# Side-chain changes in an antibody Fv against a PqqD family protein

Target, a PqqD family protein from Victivallales (possibly one domain of it): MTRAGFSAIYRDEKEIGAILFNAETGESYGLNPVAKAIWEGASAGVGREGIFEMLRQRFAGVPESARNDIDELINMLLNKGFLQNVPENNGGI

Starting Fv: VH: EVQLVESGPALVKPTQTLTLTCSFSGFSLDNGLYSLSWIRQPPGKALEWLALIAHYLGSDYITYSSSLKTRLTISKDTSKSQVVLTMTNMDPVDTATYYCARIKDGKFVSYFAFDLWGRGTLVTVSS VL: QPVLTQPPSASGTPGQRVTISCSGSSSNIGRSLVSWYQQVPGTAPKLLIYGNNKRASGVPDRFSGSKSATSASLAISGLQSEDEADYYCAALDSSDDTEVVFGGGTKLTVL

Backbone model:
């Protein structure tokens, strides 16, 4: 389960996509519209499978290989501090 | 081999509608890796961005310059490898070289930077 | 009047280092990714720098970009006569609707 990183600032750029800014490092990354959708899910705690289902509902022609793309992007965003891991809730949190 | 070619009239009269076509080759707009924009440059002046169109997983994403958006329409026909810009109510101040330019959006990251430009086409607006 | 402000001109002698500034605001450079373009007179612009500091393919390593707060800078070291050109910065601006904005351009003269 993931959430927005502690220093991550998100800026919606509408049809162009989004900008992520790390206030701690000063790094910025532009997200295309598909990556923006993945960010929205991951930052809200939606799991990788739920994000895949969301993409299939919003976009036409999403291939099964998009699962790998979702995982790759989430791992990149975790590594750069734009996302953080939150302990999985087993019904107690 | 990878290129953008602008085409359209060299001369238009005030109040007429300008239609410009960008023919692209060597890449696709249907795979989410590229976007196309129109950018103009009046003689001796700065670059001015006009519009952007992209295609991601079955959807088009379109954005216009806020000051010109009521006069602009951008569309694409990927079966013809073309992007078309229409600009209504032309005026002599719209005299410029019009460029088609590409943004390389990698798989996830977009730097919103134009990595490929056409040669441009000069449009003169005069009576 | 340009959203991104550049000095209108810059100059240097061969072998020197020149910097070109690009001043913006929190609605653009402060939150966005900066790119730089070279335009030799009579030709289309060419991408030099994207993502604030990344060189485009085929661009010599004597070109470098940086960004601090709401300003960006293009540095050209080992200046050569073929570097004489106009230089433009660009970024997204979201002070109103989101759009791409260019700086006013800097004419670099190699003396």
């Amino acid at each position: 389960m993931t959430r927005a990183g502690f220093s991550a600032i998100y800026r919606d750029e509408k049809e162009i996509g989004a900008i992520l800014f790390n206030a701690e490092t000063g790094e910025s990354y532009g997200l295309n519209p598909v990556a923006k959708a993945i960010w929205e899910g991951a930052s809200a705690g939606v799991g990788r499978e739920g994000i895949f289902e969301m993409l299939r509902q919003r976009f036409a022609g999403v291939p099964e290989s998009a699962r790998n793309d979702i995982d790759e992007l989430i791992n990149m965003l975790l590594n750069k501090g734009f996302l953080q891991n939150v302990p999985e809730n087993n019904g107690g949190i | 081999e990878v290129q953008l070619v602008e085409s359209g009239p060299a001369l238009v009269k005030p109040t007429q509608t300008l239609t410009l076509t960008c023919s692209f080759s060597g890449f696709s707009l249907d795979n989410g890796l590229y976007s196309l924009s129109w950018i103009r440059q009046p003689p001796g002046k700065a670059l001015e961005w006009l519009a952007l169109i992209a295609h991601y997983l079955g959807s088009d994403y379109i954005t216009y310059s806020s000051s010109l958006k009521t006069r602009l329409t951008i569309s694409k026909d990927t079966s013809k490898s073309q992007v078309v810009l229409t600009m209504t109510n032309m005026d002599p101040v719209d005299t410029a070289t019009y460029y088609c330019a590409r943004i390389k959006d990698g798989k996830f990251v977009s730097y919103f930077a134009f990595d490929l430009w056409g040669r441009g086409t000069l449009v003169t607006v005069s009576s | 009047q340009p959203v991104l402000t550049q000095p209108p001109s810059a100059s240097g002698t061969p072998g020197q280092r020149v910097t070109i500034s690009c001043s913006g605001s929190s609605s653009n450079i402060g939150r966005s990714l900066v790119s730089w373009y070279q335009q030799v007179p009579g030709t289309a612009p060419k991408l030099l720098i994207y993502g604030n500091n990344k060189r485009a393919s085929g661009v010599p390593d004597r070109f470098s970009g940086s960004k601090s707060a709401t300003s960006a800078s293009l540095a050209i070291s080992g200046l050569q006569s073929e570097d004489e050109a106009d230089y433009y910065c660009a970024a997204l601006d979201s002070s109103d609707d989101t759009e791409v904005v260019f700086g006013g351009g800097t004419k670099l003269t190699v003396l």

Binder residues are marked HC (heavy chain) or LC (light chain), and unmarked residues belong to the target. Numbering is sequential along each chain. All structures and binding outcomes here are computed predictions, not assay results.

The site spans strands and helices. At the start, CDR-H3 pairs with the backbone of Gly30 and Asn32 and reaches helical Asp69, Glu72 and Leu73. CDR-H2 lies against Val34 and Phe59, while LC meets the strands around Arg11, Glu13 and Ile19. Each mutant is compared with the template, the best design so far.

## 1. LC p.Ser32Asn

LC Ser32, in CDR-L1, only grazes Ile19 and Ser28. Should the binder carry p.Ser32Asn, its predicted affinity will fall. The asparagine just brushes Ile19, HC Phe112 leaves Ile19 and Gly30, and the LC Asp97 salt bridge to Lys14 breaks. The larger amide may shift the fit without adding anything useful.

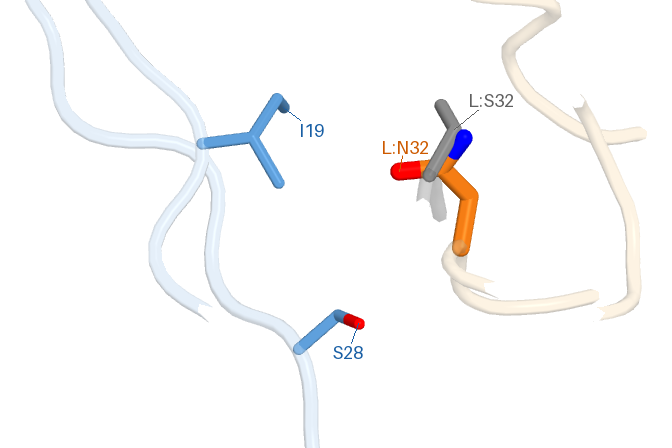
LC p.Ser32Asn beside Ile19 and Ser28, with the old side chain gray, the new one orange and target residues blue. The close-ups each come from a single predicted structure, whose polar contacts are dashed; the description keeps to bonds found in a majority of the models.

## 2. HC p.Leu57Val

HC Leu57, in CDR-H2, rests on Val34 and Phe59 and forms a backbone hydrogen bond with Ala60. Should p.Leu57Val be made, recognition of the target is expected to deteriorate. The mutant's pose is too uncertain to interpret, though valine may lack leucine's reach.

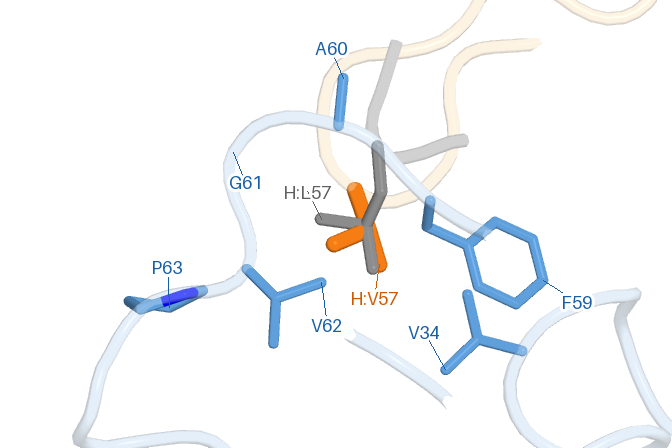
HC p.Leu57Val with Val34, Phe59 and Ala60.

## 3. HC p.Val109Phe

HC Val109, in CDR-H3, makes only glancing contact with Gly30 and Met76. In the model, p.Val109Phe probably improves binding. The ring settles against Tyr29, Leu31, Leu73 and Met76, and HC Phe108 also gains Met76. Phenylalanine appears to fill a hydrophobic recess between strand and helix that valine leaves largely empty. This mutant becomes the template.

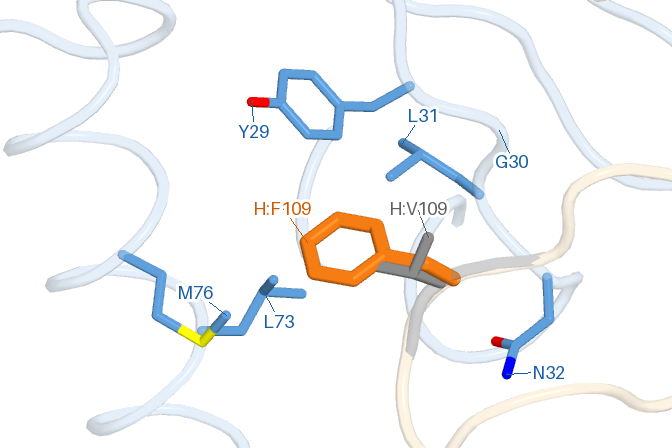
HC p.Val109Phe among Tyr29, Leu31, Leu73 and Met76.

## 4. HC p.Ser110Leu

HC Ser110, in CDR-H3, hydrogen-bonds to Gly30, backbone to backbone. Should the binder carry p.Ser110Leu, its computed affinity will hold roughly steady. Leucine keeps the bond and adds packing on Leu31 and Asn32, while LC Leu33 loses Ile19. The backbone pairing seems to matter more than added bulk. The template keeps serine.

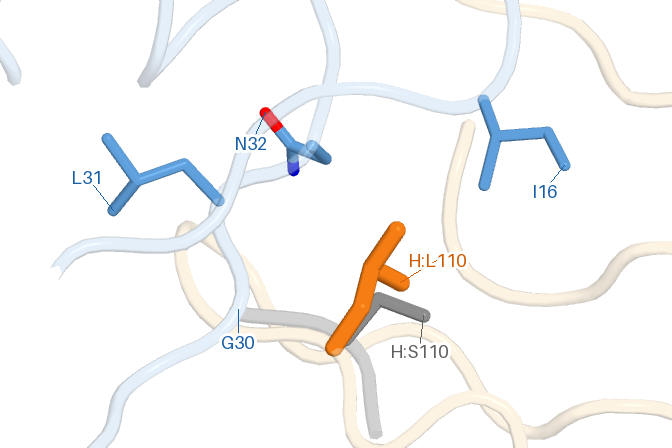
HC p.Ser110Leu near Gly30, Leu31 and Asn32.

## 5. HC p.Phe108Ile

HC Phe108, in CDR-H3, bonds to the Asn32 backbone and packs against Ala35, Asp69, Glu72, Leu73 and Met76. Should p.Phe108Ile be made, predicted recognition will deteriorate sharply. Isoleucine retains only Glu72 and Leu73, and HC Lys107 loses its salt bridge to Glu72. A smaller, branched side chain apparently cannot fill the space between the helices.

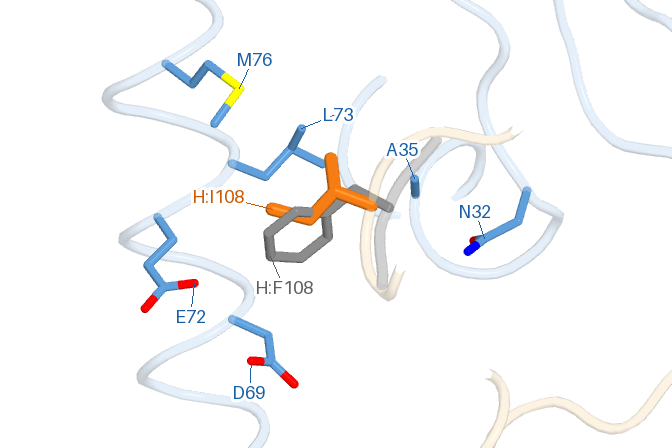
HC p.Phe108Ile with Asn32, Ala35, Glu72 and Leu73.

## 6. HC p.Ser110Gly

The template's HC Ser110 holds Gly30 through its main chain. According to the model, p.Ser110Gly probably impairs binding severely. That bond survives, and only framework HC Thr63 loses its contact with Ile16, which hardly explains the drop. Since leucine is tolerated, glycine's flexibility may be the cost, leaving the loop less ready to pair.

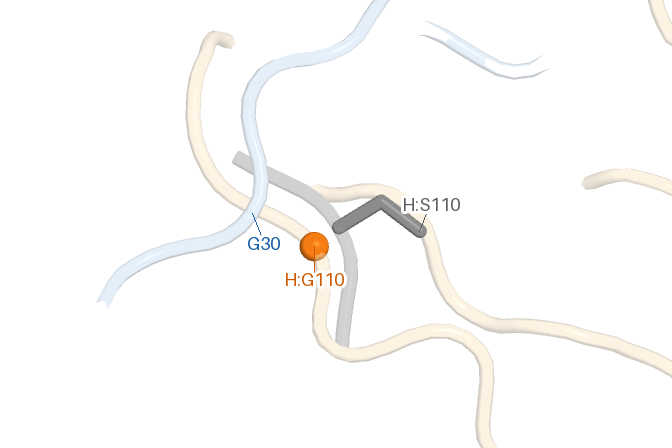
HC p.Ser110Gly opposite Gly30.

## 7. HC p.Leu57Asn

In the current template, HC Leu57 touches Val34, Phe59 and Val62, with backbone bonds to Ala60 and Gly61. Should the binder carry p.Leu57Asn, its affinity is predicted to fall. Only the Val34 contact remains. Asparagine is close to leucine in size, so its polarity likely suits this nonpolar patch poorly.

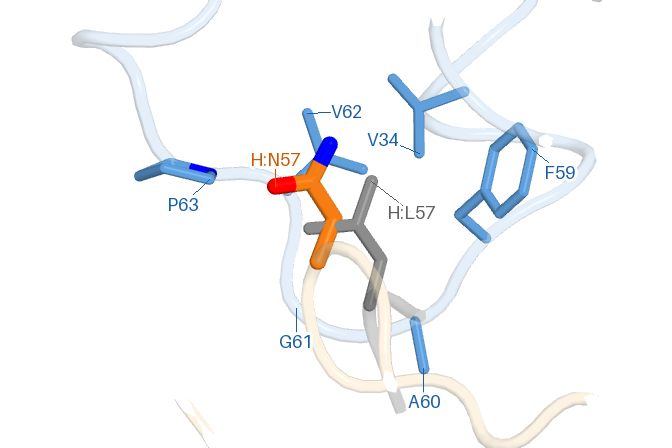
HC p.Leu57Asn near Val34, Phe59 and Val62.

## 8. HC p.Gly106Ala

HC Gly106, in CDR-H3, hydrogen-bonds through its backbone to Asn32. Should p.Gly106Ala be made, modelled recognition will deteriorate. Alanine has no stable target contact, and HC Tyr56 comes off Val34. The loop may need a backbone conformation that glycine adopts more easily.

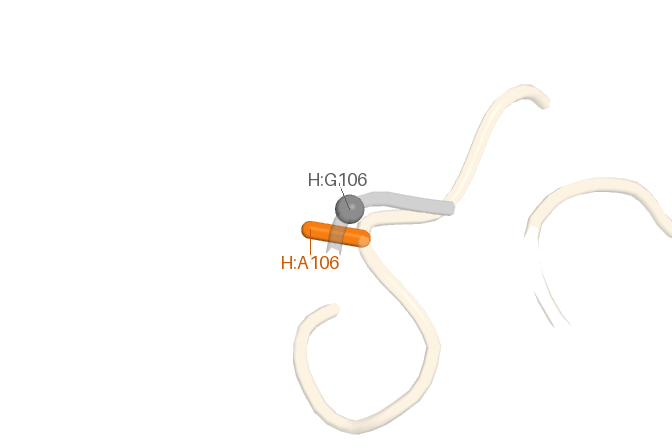
HC p.Gly106Ala, with the old binder laid onto the new pose and no target residue close enough to draw.

## 9. LC p.Ser94Arg

LC Ser94, in CDR-L3, hydrogen-bonds to Glu13. By prediction, p.Ser94Arg probably impairs binding. Arginine bonds to the Asp12 backbone instead and lies against Lys14, bringing positive charges together. LC Thr98 also loses its bond to Glu13, while HC Tyr61 and HC Thr63 leave Pro33 and Ile16, respectively. Both repulsion and disrupted bonding to Glu13 may contribute.

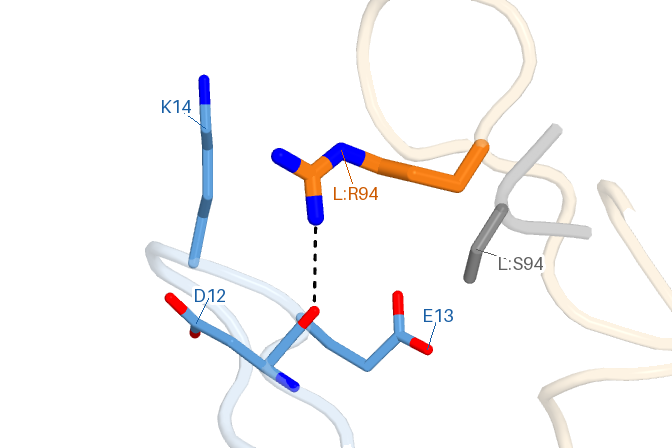
LC p.Ser94Arg with Asp12, Glu13 and Lys14.

## 10. HC p.Phe108Val

The HC Phe108 ring spans Ala35 and the helix from Asp69 to Met76, while its backbone holds Asn32. Should the binder carry p.Phe108Val, its predicted affinity will fall steeply. Valine touches only Glu72 and Met76, and HC Lys107 loses its bonds to Asn32 and Asp69, although LC Leu33 gains Tyr29. As with isoleucine, removing the ring seems to unseat the neighboring lysine too.

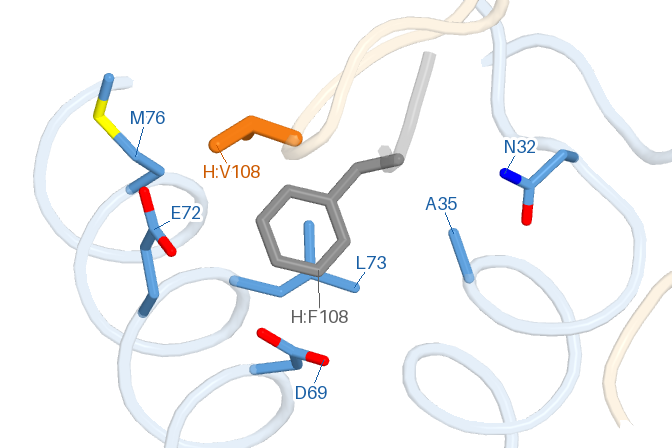
HC p.Phe108Val with Asn32, Asp69, Glu72 and Met76.

## 11. LC p.Leu33Met

LC Leu33, in CDR-L1, lies on Ile19 and Ser28. Should p.Leu33Met be made, recognition is predicted to deteriorate. Methionine keeps Ser28 and trades Ile19 for Tyr29, while LC Ser94 gains a bond to Arg11. These contacts offer no clear explanation, though the more flexible side chain may cost more to hold in place.

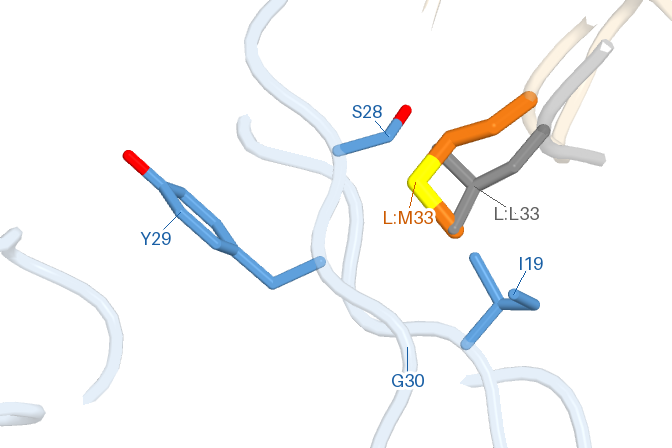
LC p.Leu33Met beside Ile19, Ser28 and Tyr29.

## 12. HC p.Leu57Gly

HC Leu57 combines packing on Val34, Phe59 and Val62 with backbone bonds to Ala60 and Gly61. In the model, p.Leu57Gly probably impairs binding. Glycine keeps only the Ala60 bond, and HC Tyr56 loses Val34. Taken with valine and asparagine, this suggests that the patch needs both leucine's reach and its nonpolar character.

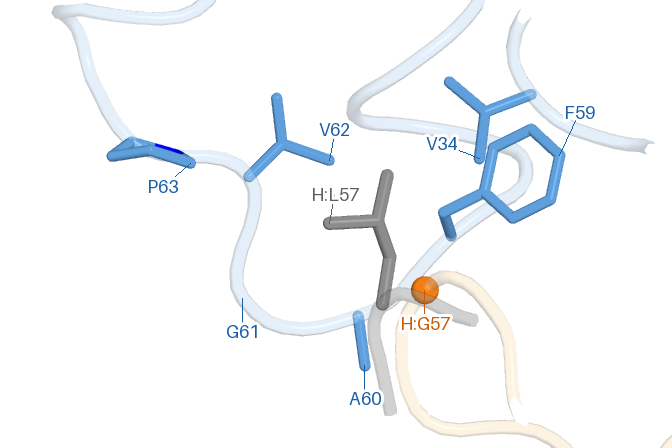
HC p.Leu57Gly near Val34, Phe59, Ala60 and Val62.

## 13. LC p.Ser94Tyr

The small, polar LC Ser94 is hydrogen-bonded to Glu13. Should the binder carry p.Ser94Tyr, its computed affinity will fall markedly. Tyrosine leans on Glu13 without bonding to it. HC Phe112 also loses Ile19 and Gly30, and HC Tyr61 loses Pro33. As with arginine, a bulky residue here appears to disturb even the HC side of the interface.

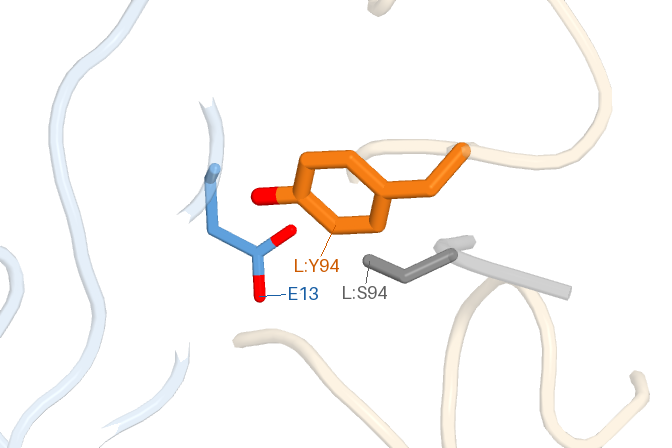
LC p.Ser94Tyr against Glu13.

## 14. HC p.Phe109Tyr

HC Phe109 sits among Tyr29, Leu31, Leu73 and Met76. Should p.Phe109Tyr be made, recognition is expected to deteriorate greatly. Tyrosine reaches only Met76, HC Phe108 loses that residue, and HC Leu57 lets go of Phe59 and Ala60. The recess probably offers the added hydroxyl neither room nor a bonding partner.

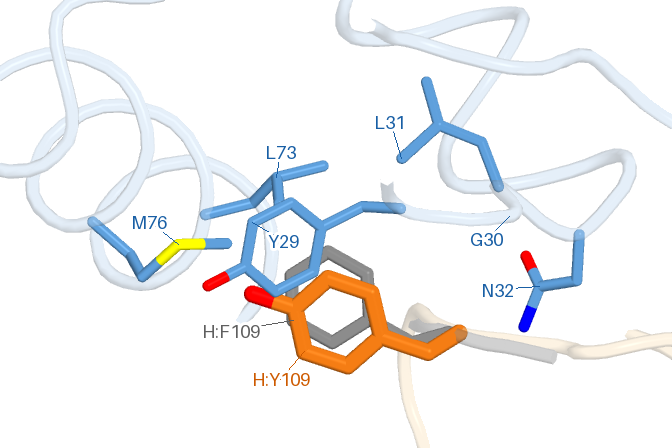
HC p.Phe109Tyr with Tyr29, Leu31, Leu73 and Met76.

## 15. LC p.Arg31Ile

LC Arg31, in CDR-L1, lies against Arg11, which carries the same charge. By prediction, p.Arg31Ile probably improves binding. Isoleucine packs against Arg11, Ile19 and Phe21, and its backbone bonds to Ser28. LC Ser27 gains a backbone bond to Arg11, though LC Leu33 loses Ile19. Relief of repulsion and new nonpolar contact could both help. The change joins HC p.Val109Phe in the template.

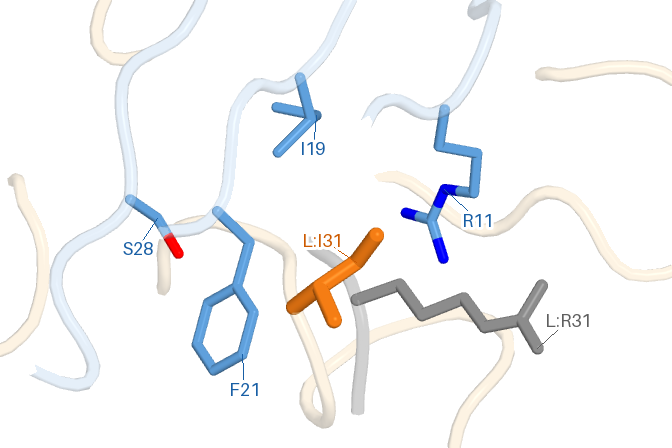
LC p.Arg31Ile with Arg11, Ile19, Phe21 and Ser28.

## 16. LC p.Val100Trp

LC Val100, in CDR-L3, makes no lasting contact with the target. Should the binder carry p.Val100Trp, its predicted affinity will rise. Tryptophan reaches Ile16, which HC Thr63 leaves. HC Tyr56 gains Phe59 and HC Leu57 regains Gly61 and Val62, while LC Ile31 loses Ile19 and Ser28. The large indole likely fills a gap over Ile16. This mutant is the new template.

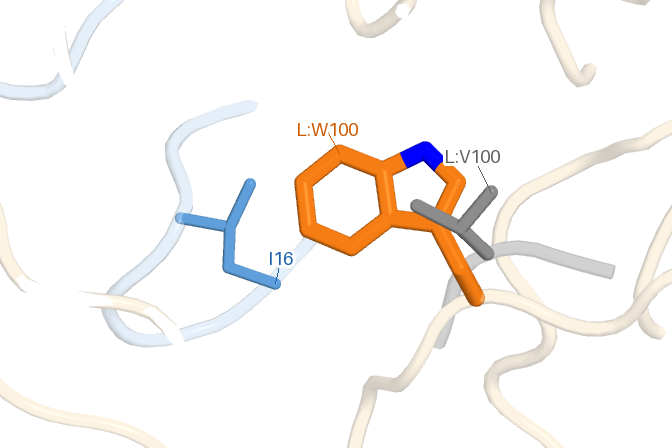
LC p.Val100Trp beside Ile16.

## 17. HC p.Ser110Thr

HC Ser110 still pairs with the Gly30 backbone. Should p.Ser110Thr be made, modelled recognition will continue essentially unaltered. Threonine keeps the bond and packs on Gly30. Gains elsewhere at Ile16, Ile19 and Ser28 accompany losses at Ala18 and Arg11. As with leucine, extra bulk appears tolerated but unrewarded, and serine stays.

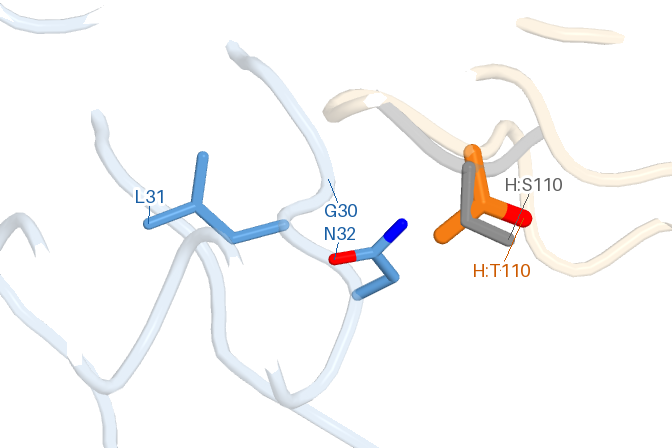
HC p.Ser110Thr near Gly30, Leu31 and Asn32.

## 18. HC p.Phe109Lys

HC Phe109 now contacts Leu77 and Lys80 as well as Tyr29, Leu31, Leu73 and Met76. In the model, p.Phe109Lys probably impairs binding. Lysine retains only Tyr29, and CDR-H2 loses contacts at Phe59, Gly61 and Val62, despite gains elsewhere at Ile16, Ile19 and Ile38. A positive charge seems ill suited to a hydrophobic recess bordered by Lys80.

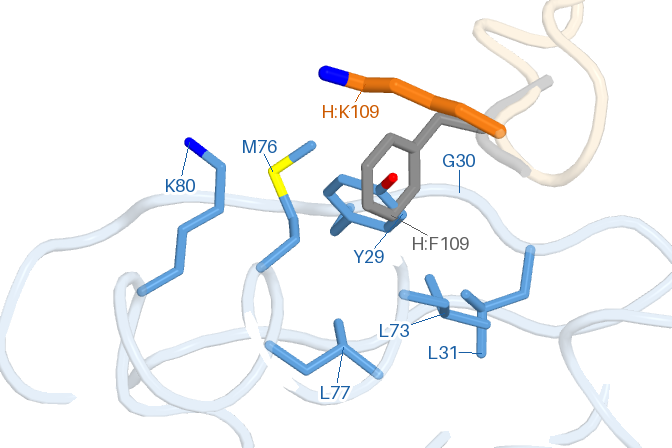
HC p.Phe109Lys with Tyr29, Leu31, Leu73 and Lys80.

## The resulting design

The best design carries HC p.Val109Phe, LC p.Arg31Ile and LC p.Val100Trp. It is predicted to bind far better than the starting Fv, and its interface is modelled with confidence.

Final Fv: VH: EVQLVESGPALVKPTQTLTLTCSFSGFSLDNGLYSLSWIRQPPGKALEWLALIAHYLGSDYITYSSSLKTRLTISKDTSKSQVVLTMTNMDPVDTATYYCARIKDGKFFSYFAFDLWGRGTLVTVSS VL: QPVLTQPPSASGTPGQRVTISCSGSSSNIGISLVSWYQQVPGTAPKLLIYGNNKRASGVPDRFSGSKSATSASLAISGLQSEDEADYYCAALDSSDDTEWVFGGGTKLTVL

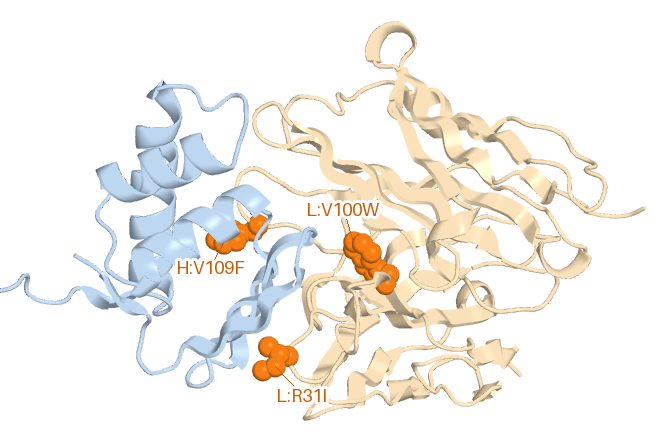
The whole final complex, with the target pale blue, the binder pale orange and the changed side chains as orange spheres.

## What this target wants

The predictions favor a CDR-H3 with phenylalanine at both HC 108 and HC 109, covering the hydrophobic surface around Leu31, Leu73 and Met76. Beside them, HC Lys107 pairs with Asp69 and Glu72. Glycine is preferred at HC 106, whereas HC 110 accepts serine, threonine or leucine for its backbone bond to Gly30. HC 57 does best with leucine against Val34, Phe59 and Val62.

On the strands, the models favor uncharged isoleucine at LC 31 beside Arg11, a large aromatic at LC 100 over Ile16, and a small hydrogen-bonding residue at LC 94 for Glu13. Serine at LC 32 and leucine at LC 33 each beat the one alternative tried.

The predictions argue against smaller branched residues at HC 108, a hydroxyl or charge at HC 109, glycine at HC 110, shorter or polar residues at HC 57, bulk at LC 94, and positive charge next to Arg11 or Lys14.